Minibinder design against a thioredoxin-like fold domain-containing protein from Betaproteobacteria

Target sequence: MTTATATPNESRPKASALPLPSSLKTAASGAAGRGQPLVVMTTLDGCPYCEVVRNNYLLPMLRAGEIEAVQIDVLDKRRNLQNFEGELVSPADQARAWKARFTPTVLFFDAQGREVAERLVGIGLPDFYGAYLDARLKEARARLR

Starting design, a 77-residue minibinder: QKYLSEEELEALEEAIEEIFEEFKPEEEYEDEDDDGDEILVFRLGDEVLFYNPKTGMLVRINANGEILDVMFFPLKQ

Co-folded model of the target and the binder:
């Protein structure tokens, strides 16, 4: 019944985006409750490899229920985001605090905001990105146990 | 005829240092790529970093000319 309220809009294409978090603490706690790391992707408009990572890997996996993923824009100084320390910061300031201003950067967090796998910076060798991501997810899931 | 101000170049180098343990380019100069876009070049031993200020694209290339990584850091709107 409630799925009917998610009205399809055939007249307008929707932008492909990962969820934008209002709280990293809440998102990561939800992910941890399902035995998953919170996957965070830094992004910016006009970054082609951000589109590759999002559209070819993270979005399909999120839609399949295989990961819990959100994105933050490294230039976004207008939104408020609750970080793992409970402070309200901009996404841009959070990316700077993580030293994750180059995009795409993919980070893997536990519920306490600790990185539980080596972050992925840039695209690396594009043909191998899926393998990089799979290895990081395996590492992160093992550390959550 | 600098493509970046001193402040912009310092911000770029700070950001590069966040992803490299030691960023000490042997050469640093302005150039144009094959498409005529203005780029900054940083030579790091047998590797080269190309940065396009218009797009924010940073490309890391080895001595054989093979691309090792591509990433983006915005300095301009």
């Amino acid at each position: 019944m409630t799925t009917a309220t998610a009205t399809p809009n055939e007249s307008r294409p929707k932008a492909s985006a990962l969820p934008l978090p209002s709280s990293l603490k809440t998102a990561a706690s939800g992910a941890a409750g399902r035995g998953q790391p919170l996957v965070v992707m830094t992004t910016l408009d006009g970054c082609p490899y951000c589109e590759v990572v999002r559209n070819n890997y993270l979005l399909p996996m999120l839609r399949a229920g295989e990961i819990e993923a959100v994105q933050i824009d490294v230039l976004d100084k207008r939104r408020n985001l609750q970080n793992f320390e409970g402070e309200l910061v901009s996404p841009a300031d959070q990316a700077r605090a993580w030293k994750a201003r180059f995009t795409p950067t993919v980070l893997f967090f536990d519920a306490q905001g600790r990185e539980v796998a080596e972050r992925l910076v840039g695209i690396g060798l594009p043909d191998f990105y899926g393998a990089y991501l799979d290895a990081r997810l395996k590492e992160a899931r093992a550390r959550l146990r | 005829q600098k493509y970046l101000s001193e402040e912009e170049l310092e911000a770029l180098e700070e950001a590069i240092e966040e992803i490299f343990e030691e960023f000490k380019p042997e050469e640093e100069y302005e150039d144009e790529d094959d498409d005529g876009d203005e780029i900054l070049v940083f030579r790091l031993g047998d590797e080269v970093l190309f940065y396009n200020p218009k797009t924010g694209m940073l490309v890391r290339i080895n001595a054989n000319g093979e691309i090792l990584d591509v990433m983006f850091f915005p300095l301009k709107q």

All structures and binding outcomes here were predicted by computation, and none was measured.

Round 1. Phe72Leu + Gln77Asn was predicted to be a probable impairment relative to the starting design, which served as the current lead. Binder Phe72, on strand 5, had rested against target Cys47 and Pro48 and made a backbone hydrogen bond with target Thr103, while binder Gln77 had no lasting contact. The variant could not be placed reliably on the target. Losing the aromatic ring seemed the likelier cause, though the swaps were not separated.

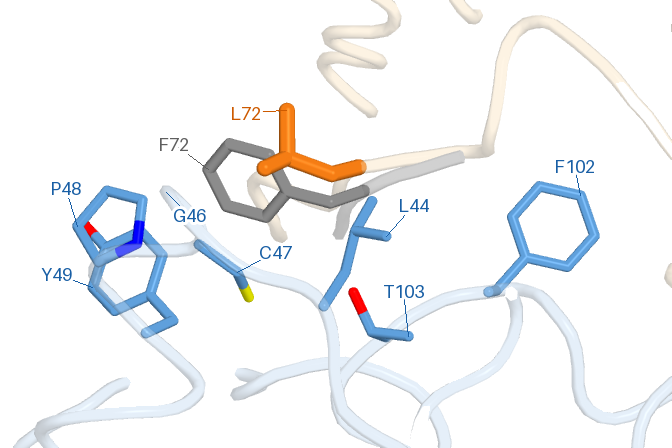
Phe72Leu beside target Cys47, Pro48 and Thr103, with the old side chain in gray, the new one in orange and target residues in blue. Only one of the repeated predictions is pictured each time, with dashes for its possible hydrogen bonds; the discussion ignores those that don't recur across predictions.

Round 2. In this binder, Ala15Ile + Phe72Gly reduced predicted binding. Binder Ala15, on helix 1, had sat against target Phe102, and the variant had no dependable bound model. Isoleucine may have crowded that spot, while glycine removed the ring lying on target Cys47 and Pro48 and could have loosened the strand. Either might explain the loss.

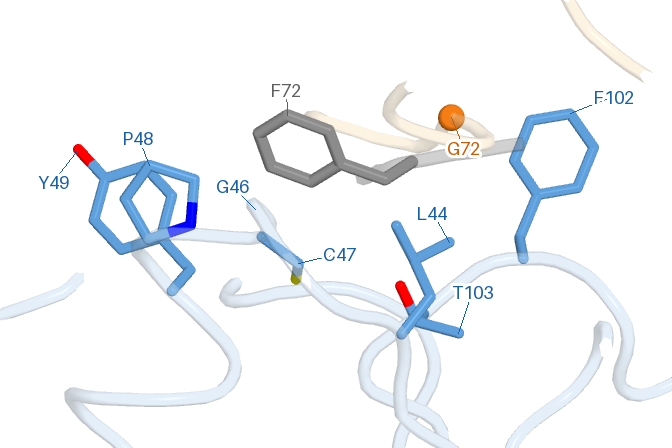
Phe72Gly near target Cys47, Pro48 and Thr103, with the variant overlaid on the earlier design's pose.

Round 3. The expected consequence of Leu58Ala + Asp69Ser was preserved binding. Binder Leu58, on strand 4, had leaned on target Phe102, which alanine only grazed. On strand 5, serine gave up the hydrogen bonding from binder Asp69 to the backbone of target Ile123 and Gly124. Binder Phe72 gained contact with target Tyr49, perhaps in compensation. Neither original side chain appeared essential, and the current lead was kept.

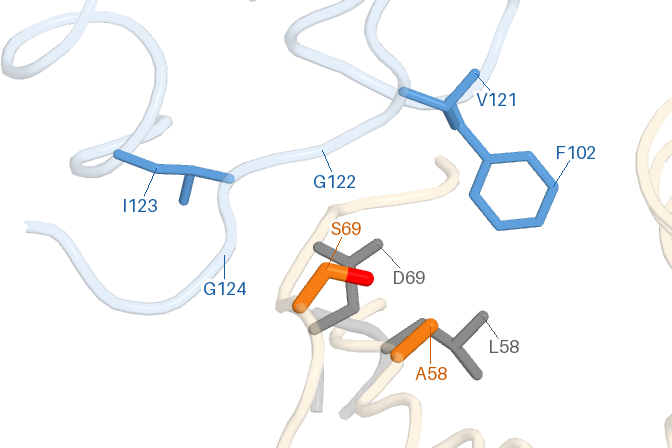
Leu58Ala + Asp69Ser with target Phe102 and Val121 through Gly124.

Round 4. The Phe73Ile variant was predicted to associate with the target less readily than the current lead. Binder Phe73, in the loop after strand 5, had lain against target Arg101 and Phe102. With isoleucine as the only change, the binding position became uncertain. A flat ring can cover both an arginine and another aromatic ring, which a shorter, branched side chain probably could not do.

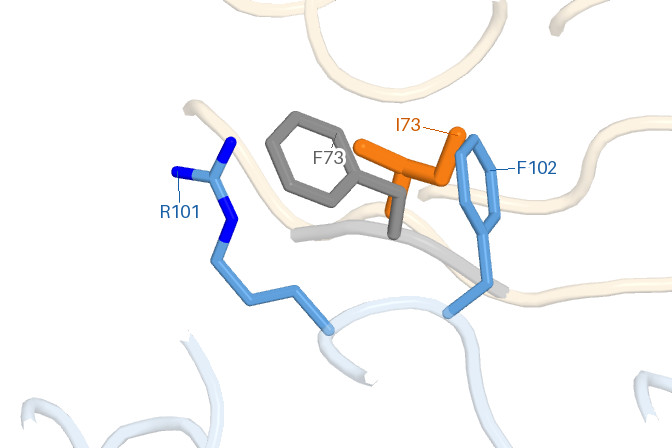
Phe73Ile beside target Arg101 and Phe102, with the variant superimposed on the earlier design's pose.

Round 5. Glu14Asp + Glu18Lys probably impaired binding, by the prediction. On helix 1, binder Glu14 had formed a salt bridge with target Arg96, and binder Glu18 had bridged to target Arg101 while touching target Lys99. No trustworthy complex emerged for the variant. Shortening one acid and reversing the charge of the other plausibly made the helix a poorer match for this basic patch.

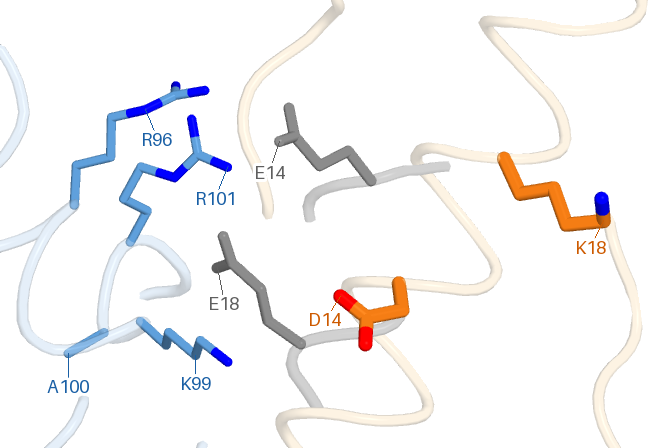
Glu14Asp + Glu18Lys facing target Arg96, Lys99 and Arg101.

Round 6. Leu68Met + Asp69Gln did not appreciably alter modelled binding. On strand 5, binder Met68 made a backbone hydrogen bond with target Leu125, which leucine had only brushed. Binder Gln69 bonded to the backbone of target Val121 in place of Ile123 and Gly124. The binder also shifted, bringing its Tyr3 onto target Leu120 and Val121 and its Leu9 onto target Phe102. Meanwhile binder Glu14, Ala15 and Glu18 lost their respective contacts with target Arg96, Phe102 and Lys99. Gains and losses seemed to cancel, and neither swap was kept.

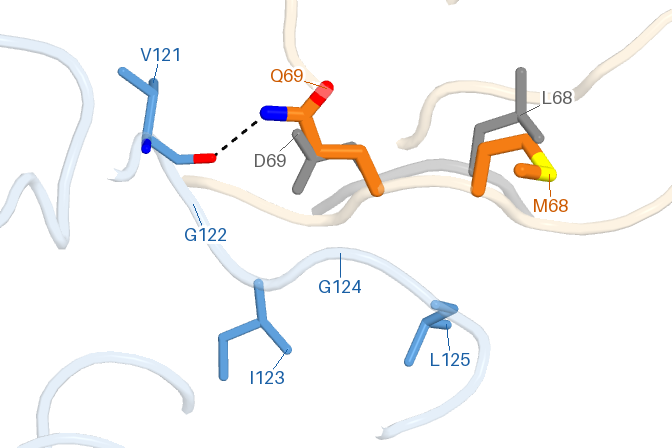
Leu68Met + Asp69Gln along target Val121 through Leu125.

Round 7. Ala15Phe resulted in weakened predicted binding. The methyl group of binder Ala15 had fitted against target Phe102, and with a ring in its place the model found no convincing way to dock. As this swap came alone, it suggested that helix 1 had little room for bulk at that point.

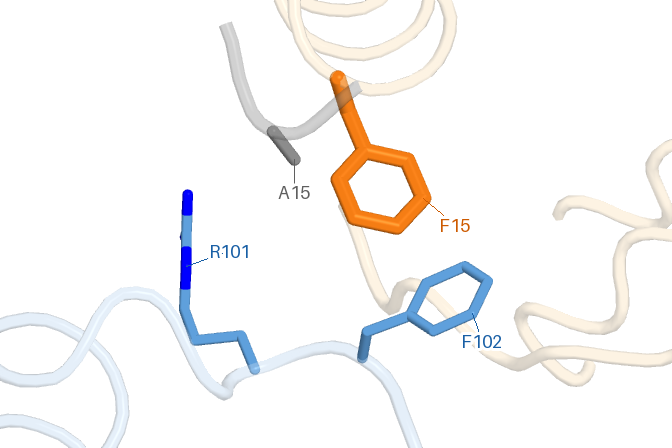
Ala15Phe next to target Arg101 and Phe102.

Round 8. The Glu18Tyr + Pro74Leu variant was expected to associate about as readily as the current lead. Binder Tyr18 lay against target Lys99 and Phe102 but gave up the salt bridge to target Arg101. Binder Glu14 took over that bridge, and binder Glu21 paired with target Lys99. In the loop, binder Pro74 had touched target Leu44, Val74 and Leu75, whereas leucine retained only Leu44. Neighboring acids apparently could stand in for binder Glu18, but the swaps were not carried forward.

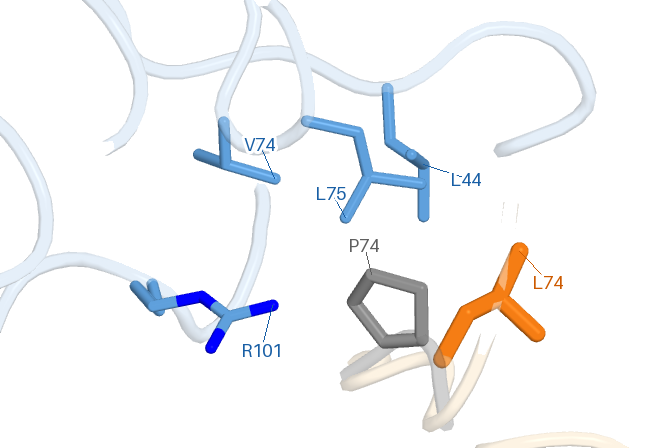
Pro74Leu near target Leu44, Val74 and Leu75.

Round 9. Glu18Arg + Ile19Pro was modelled as a probable impairment. Binder Glu18 had paired with target Arg101, and binder Ile19 had pressed against target Phe102. The variant's placement was too uncertain to show new contacts. Arginine put a positive charge opposite target Lys99 and Arg101, and proline tends to break a helix, so either swap could have been responsible.

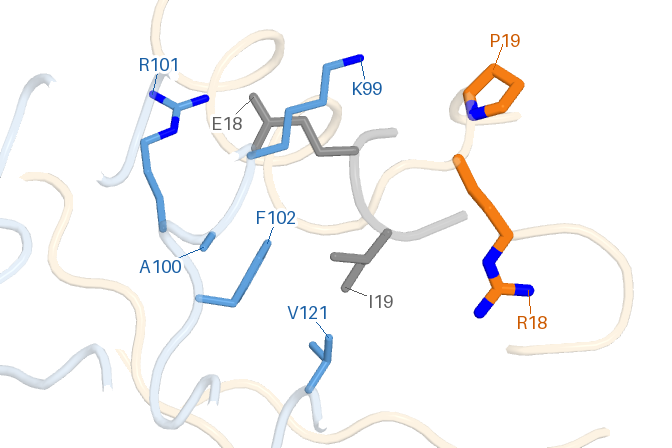
Glu18Arg + Ile19Pro near target Lys99, Arg101 and Phe102, with the variant laid over the earlier design's pose.

Round 10. In this binder, Leu58Trp + Phe73Ile lowered computed binding. Both original binder residues had contacted target Phe102, with Phe73 also covering target Arg101, and the variant settled into no reliable arrangement. Phe73Ile had already been harmful alone, so this showed only that tryptophan at binder position 58 did not rescue it.

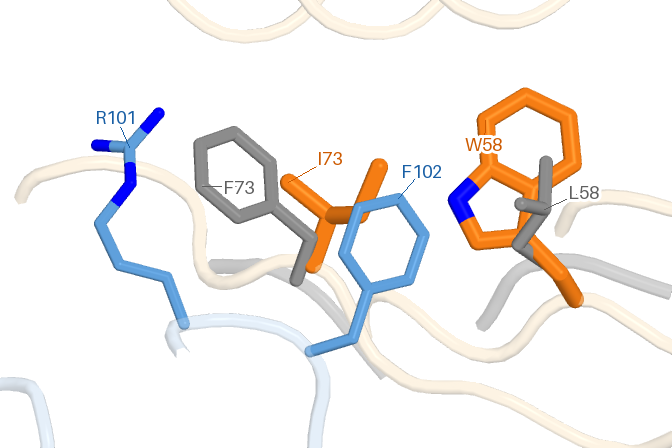
Leu58Trp + Phe73Ile around target Arg101 and Phe102.

Round 11. The predicted consequence of Asp69Gln was greatly strengthened binding, and this variant became the current lead. Binder Gln69 hydrogen-bonded to the backbone of target Val121, where aspartate had engaged Ile123 and Gly124. Binder Phe72 gained contact with target Tyr49, while binder Met71 lost touch with target Gly122. The longer, neutral amide may have seated strand 5 better against this loop. The same swap had brought no gain in round 6, where Leu68Met accompanied it and the binder shifted.

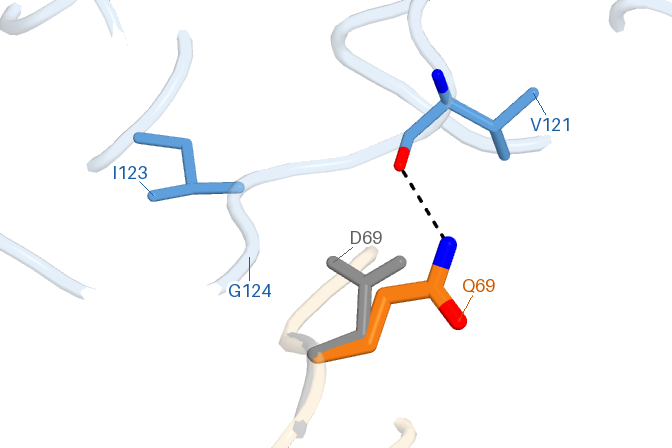
Asp69Gln beside target Val121, Ile123 and Gly124, with the old binder overlaid on the new pose.

Round 12. The Val70Ile + Phe72Tyr variant was predicted to associate more readily than the current lead, and replaced it. The contact partners stayed the same. Binder Ile70 rested on target Tyr49 and kept the backbone hydrogen bond with target Ile123. Binder Tyr72 covered target Cys47, Pro48 and Tyr49 and kept the backbone bond with target Thr103. Slightly larger side chains may have filled this surface better, and tyrosine preserved the ring missing in rounds 1 and 2. Neither swap could be credited separately.

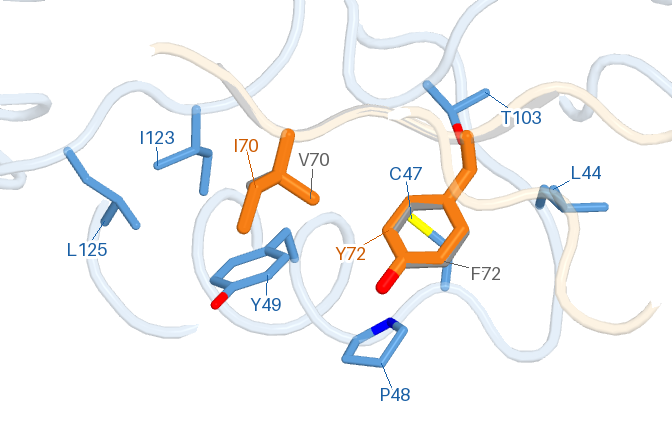
Val70Ile + Phe72Tyr with target Cys47, Pro48, Tyr49, Thr103 and Ile123.

Round 13. Ile70Ala + Phe73Leu came out as a probable large impairment in the prediction. Binder Ala70 still met target Tyr49 and Ile123, and binder Leu73 still met target Arg101 and Phe102, but the binder moved. Its Ala15 and Ile16 left target Phe102 and its Glu18 left target Lys99, while its Tyr3 reached target Val121 and Tyr132 and its Leu9 reached Phe102. The smaller side chains probably anchored it less firmly, although their shares of the loss were unknown.

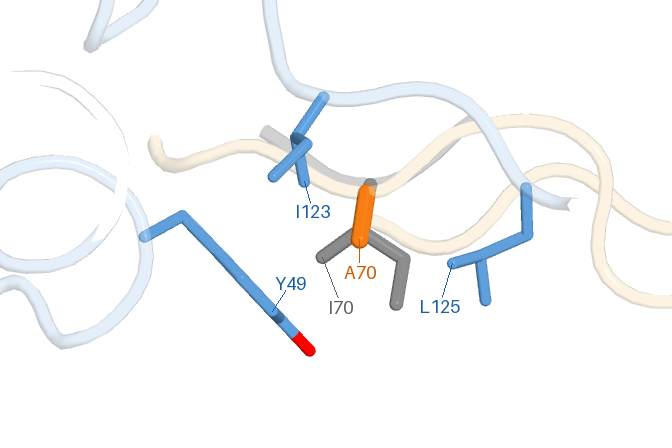
Ile70Ala near target Tyr49, Ile123 and Leu125.

Round 14. Glu18Ala + Gln69Asp left expected binding about the same, and the current lead stood. Binder Asp69 returned to the backbone of target Ile123 and Gly124, and binder Tyr72 lost target Tyr49. Binder Ala18 gave up target Lys99 and Arg101, but binder Glu21 formed a salt bridge with Lys99. Binder Ala18 and Glu22 now touched target Phe102 in place of binder Ala15 and Ile16. Undoing the round 11 swap cost surprisingly little, so either the new helix contacts compensated or glutamine's benefit depended on its surroundings.

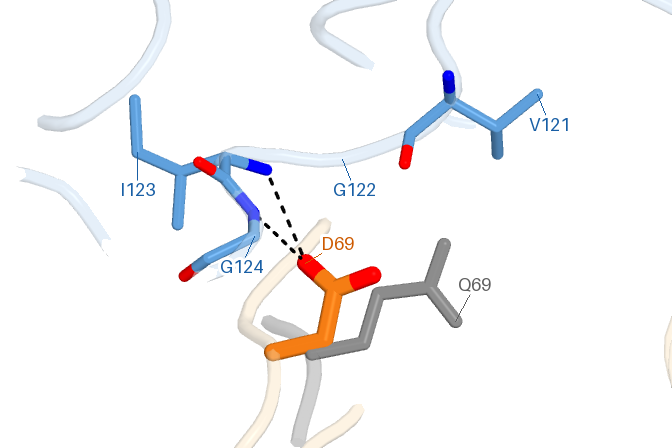
Gln69Asp alongside target Val121 through Gly124.

Round 15. Glu8Gln + Ala11Asp led to strengthened predicted binding, and both swaps entered the current lead. On helix 1, binder Ala11 had only skimmed target Arg101, whereas aspartate formed salt bridges with target Arg96 and Arg101. Binder position 8 had no persistent contact before or after. The added acid facing the basic patch was the likely source of the gain, though it was not tried alone.

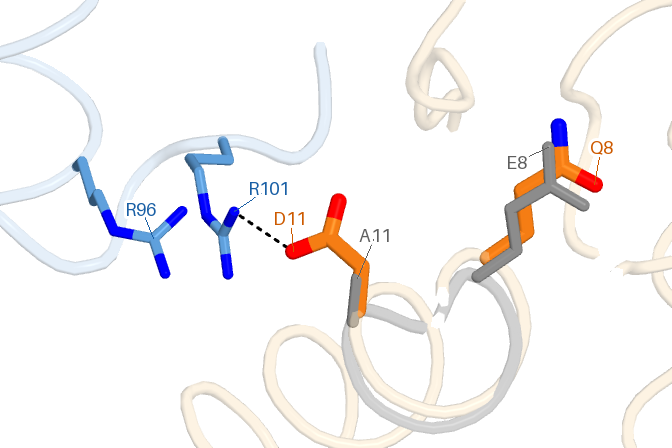
Glu8Gln + Ala11Asp with target Arg96 and Arg101.

Round 16. The Gly56Gln variant was computed to associate about as readily as the current lead, and was not kept. Binder Gly56, on strand 4, had made no stable contact, and glutamine only just reached target Leu44. Binder Leu68 gained a backbone hydrogen bond with target Leu125, to no evident benefit. Position 56 seemed to be a tolerant spot at the binder's rim.

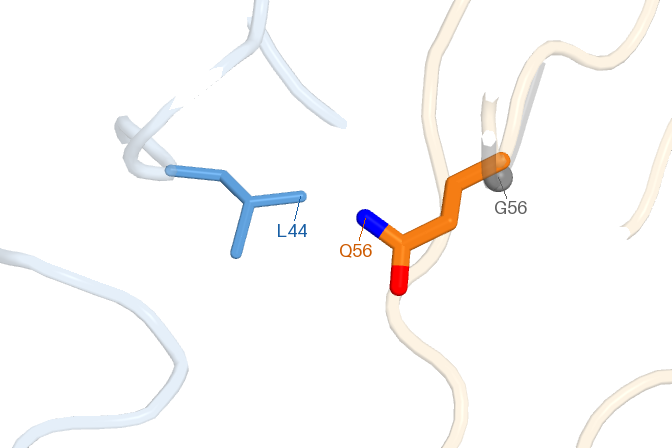
Gly56Gln near target Leu44.

Round 17. Ala15Met + Ile67Val was a probable impairment according to the model. Binder Met15 stayed on target Phe102, and binder Val67, in the loop before strand 5, made fuller contact with target Leu125 than isoleucine had. Binder Glu18, Glu21 and Leu68 also picked up contacts. However, binder Asp11 lost its salt bridge with target Arg96, binder Ile16 left target Phe102, and binder Tyr72 left target Tyr49. The longer methionine may have nudged helix 1 out of place.

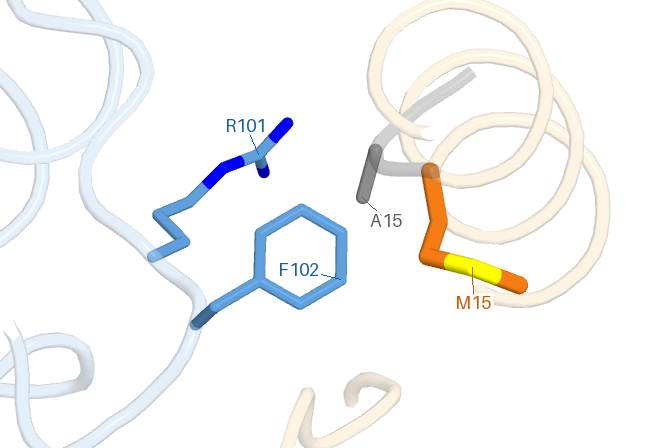
Ala15Met, from the Ala15Met + Ile67Val variant, beside target Arg101 and Phe102.

Round 18. In this binder, Ala15Met + Glu26Asp sharply reduced predicted binding. Binder Met15 lay against target Arg101 as well as Phe102, and binder Asp11 lost its salt bridges with target Arg96 and Arg101. Binder position 26, on strand 1, had no regular target contact with either acid. Methionine was therefore the stronger suspect, in keeping with the other enlargements of binder Ala15, though an indirect effect of Glu26Asp could not be excluded.

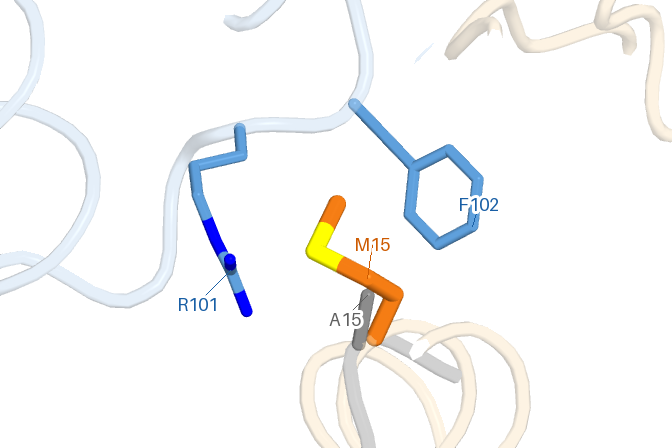
Ala15Met, from the Ala15Met + Glu26Asp variant, beside target Arg101 and Phe102.

The best design overall came from round 15 and carried Glu8Gln + Ala11Asp + Asp69Gln + Val70Ile + Phe72Tyr. It was predicted to bind far better than the starting design, with a confidently modelled interface.

Final sequence: QKYLSEEQLEDLEEAIEEIFEEFKPEEEYEDEDDDGDEILVFRLGDEVLFYNPKTGMLVRINANGEILQIMYFPLKQ

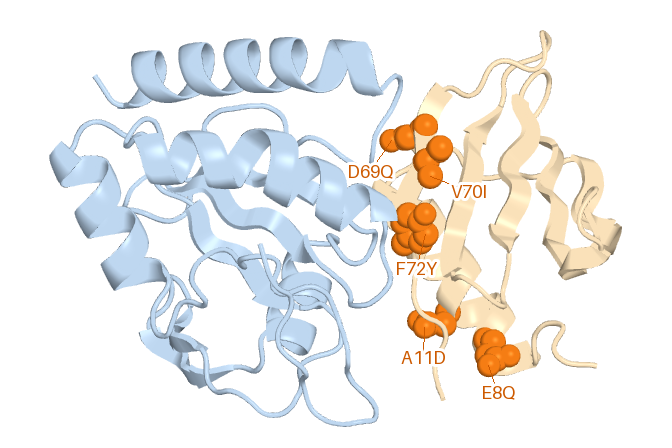
The final complex, with the target in pale blue, the binder in pale orange and side chains that differ from the start as orange spheres.

The predictions favored a binder strand held by backbone hydrogen bonds to target Thr103 and Ile123. Along it, they favored isoleucine at binder position 70 together with tyrosine at 72, covering target Cys47, Pro48 and Tyr49. Glutamine at binder position 69, bonded to the backbone of target Val121, gave the largest gain, although its advantage depended on the accompanying swaps.

Target Phe102 was the hydrophobic center, surrounded by binder Ala15, Ile16, Ile19, Leu58, Met71 and Phe73. Here the predictions preferred a small residue at 15 and an aromatic ring at 73. Binder positions 58 and 74 appeared more forgiving, each accepting another nonpolar residue within a paired swap.

The basic patch of target Arg96, Lys99 and Arg101 was best matched by acids on helix 1, at binder positions 11, 14 and 18, though neutral residues were tolerated at 18. The changes to avoid, several seen only in pairs, were bulk at binder position 15, positive charge at 18, proline at 19, alanine at 70, and loss of the aromatic ring at 72 or 73.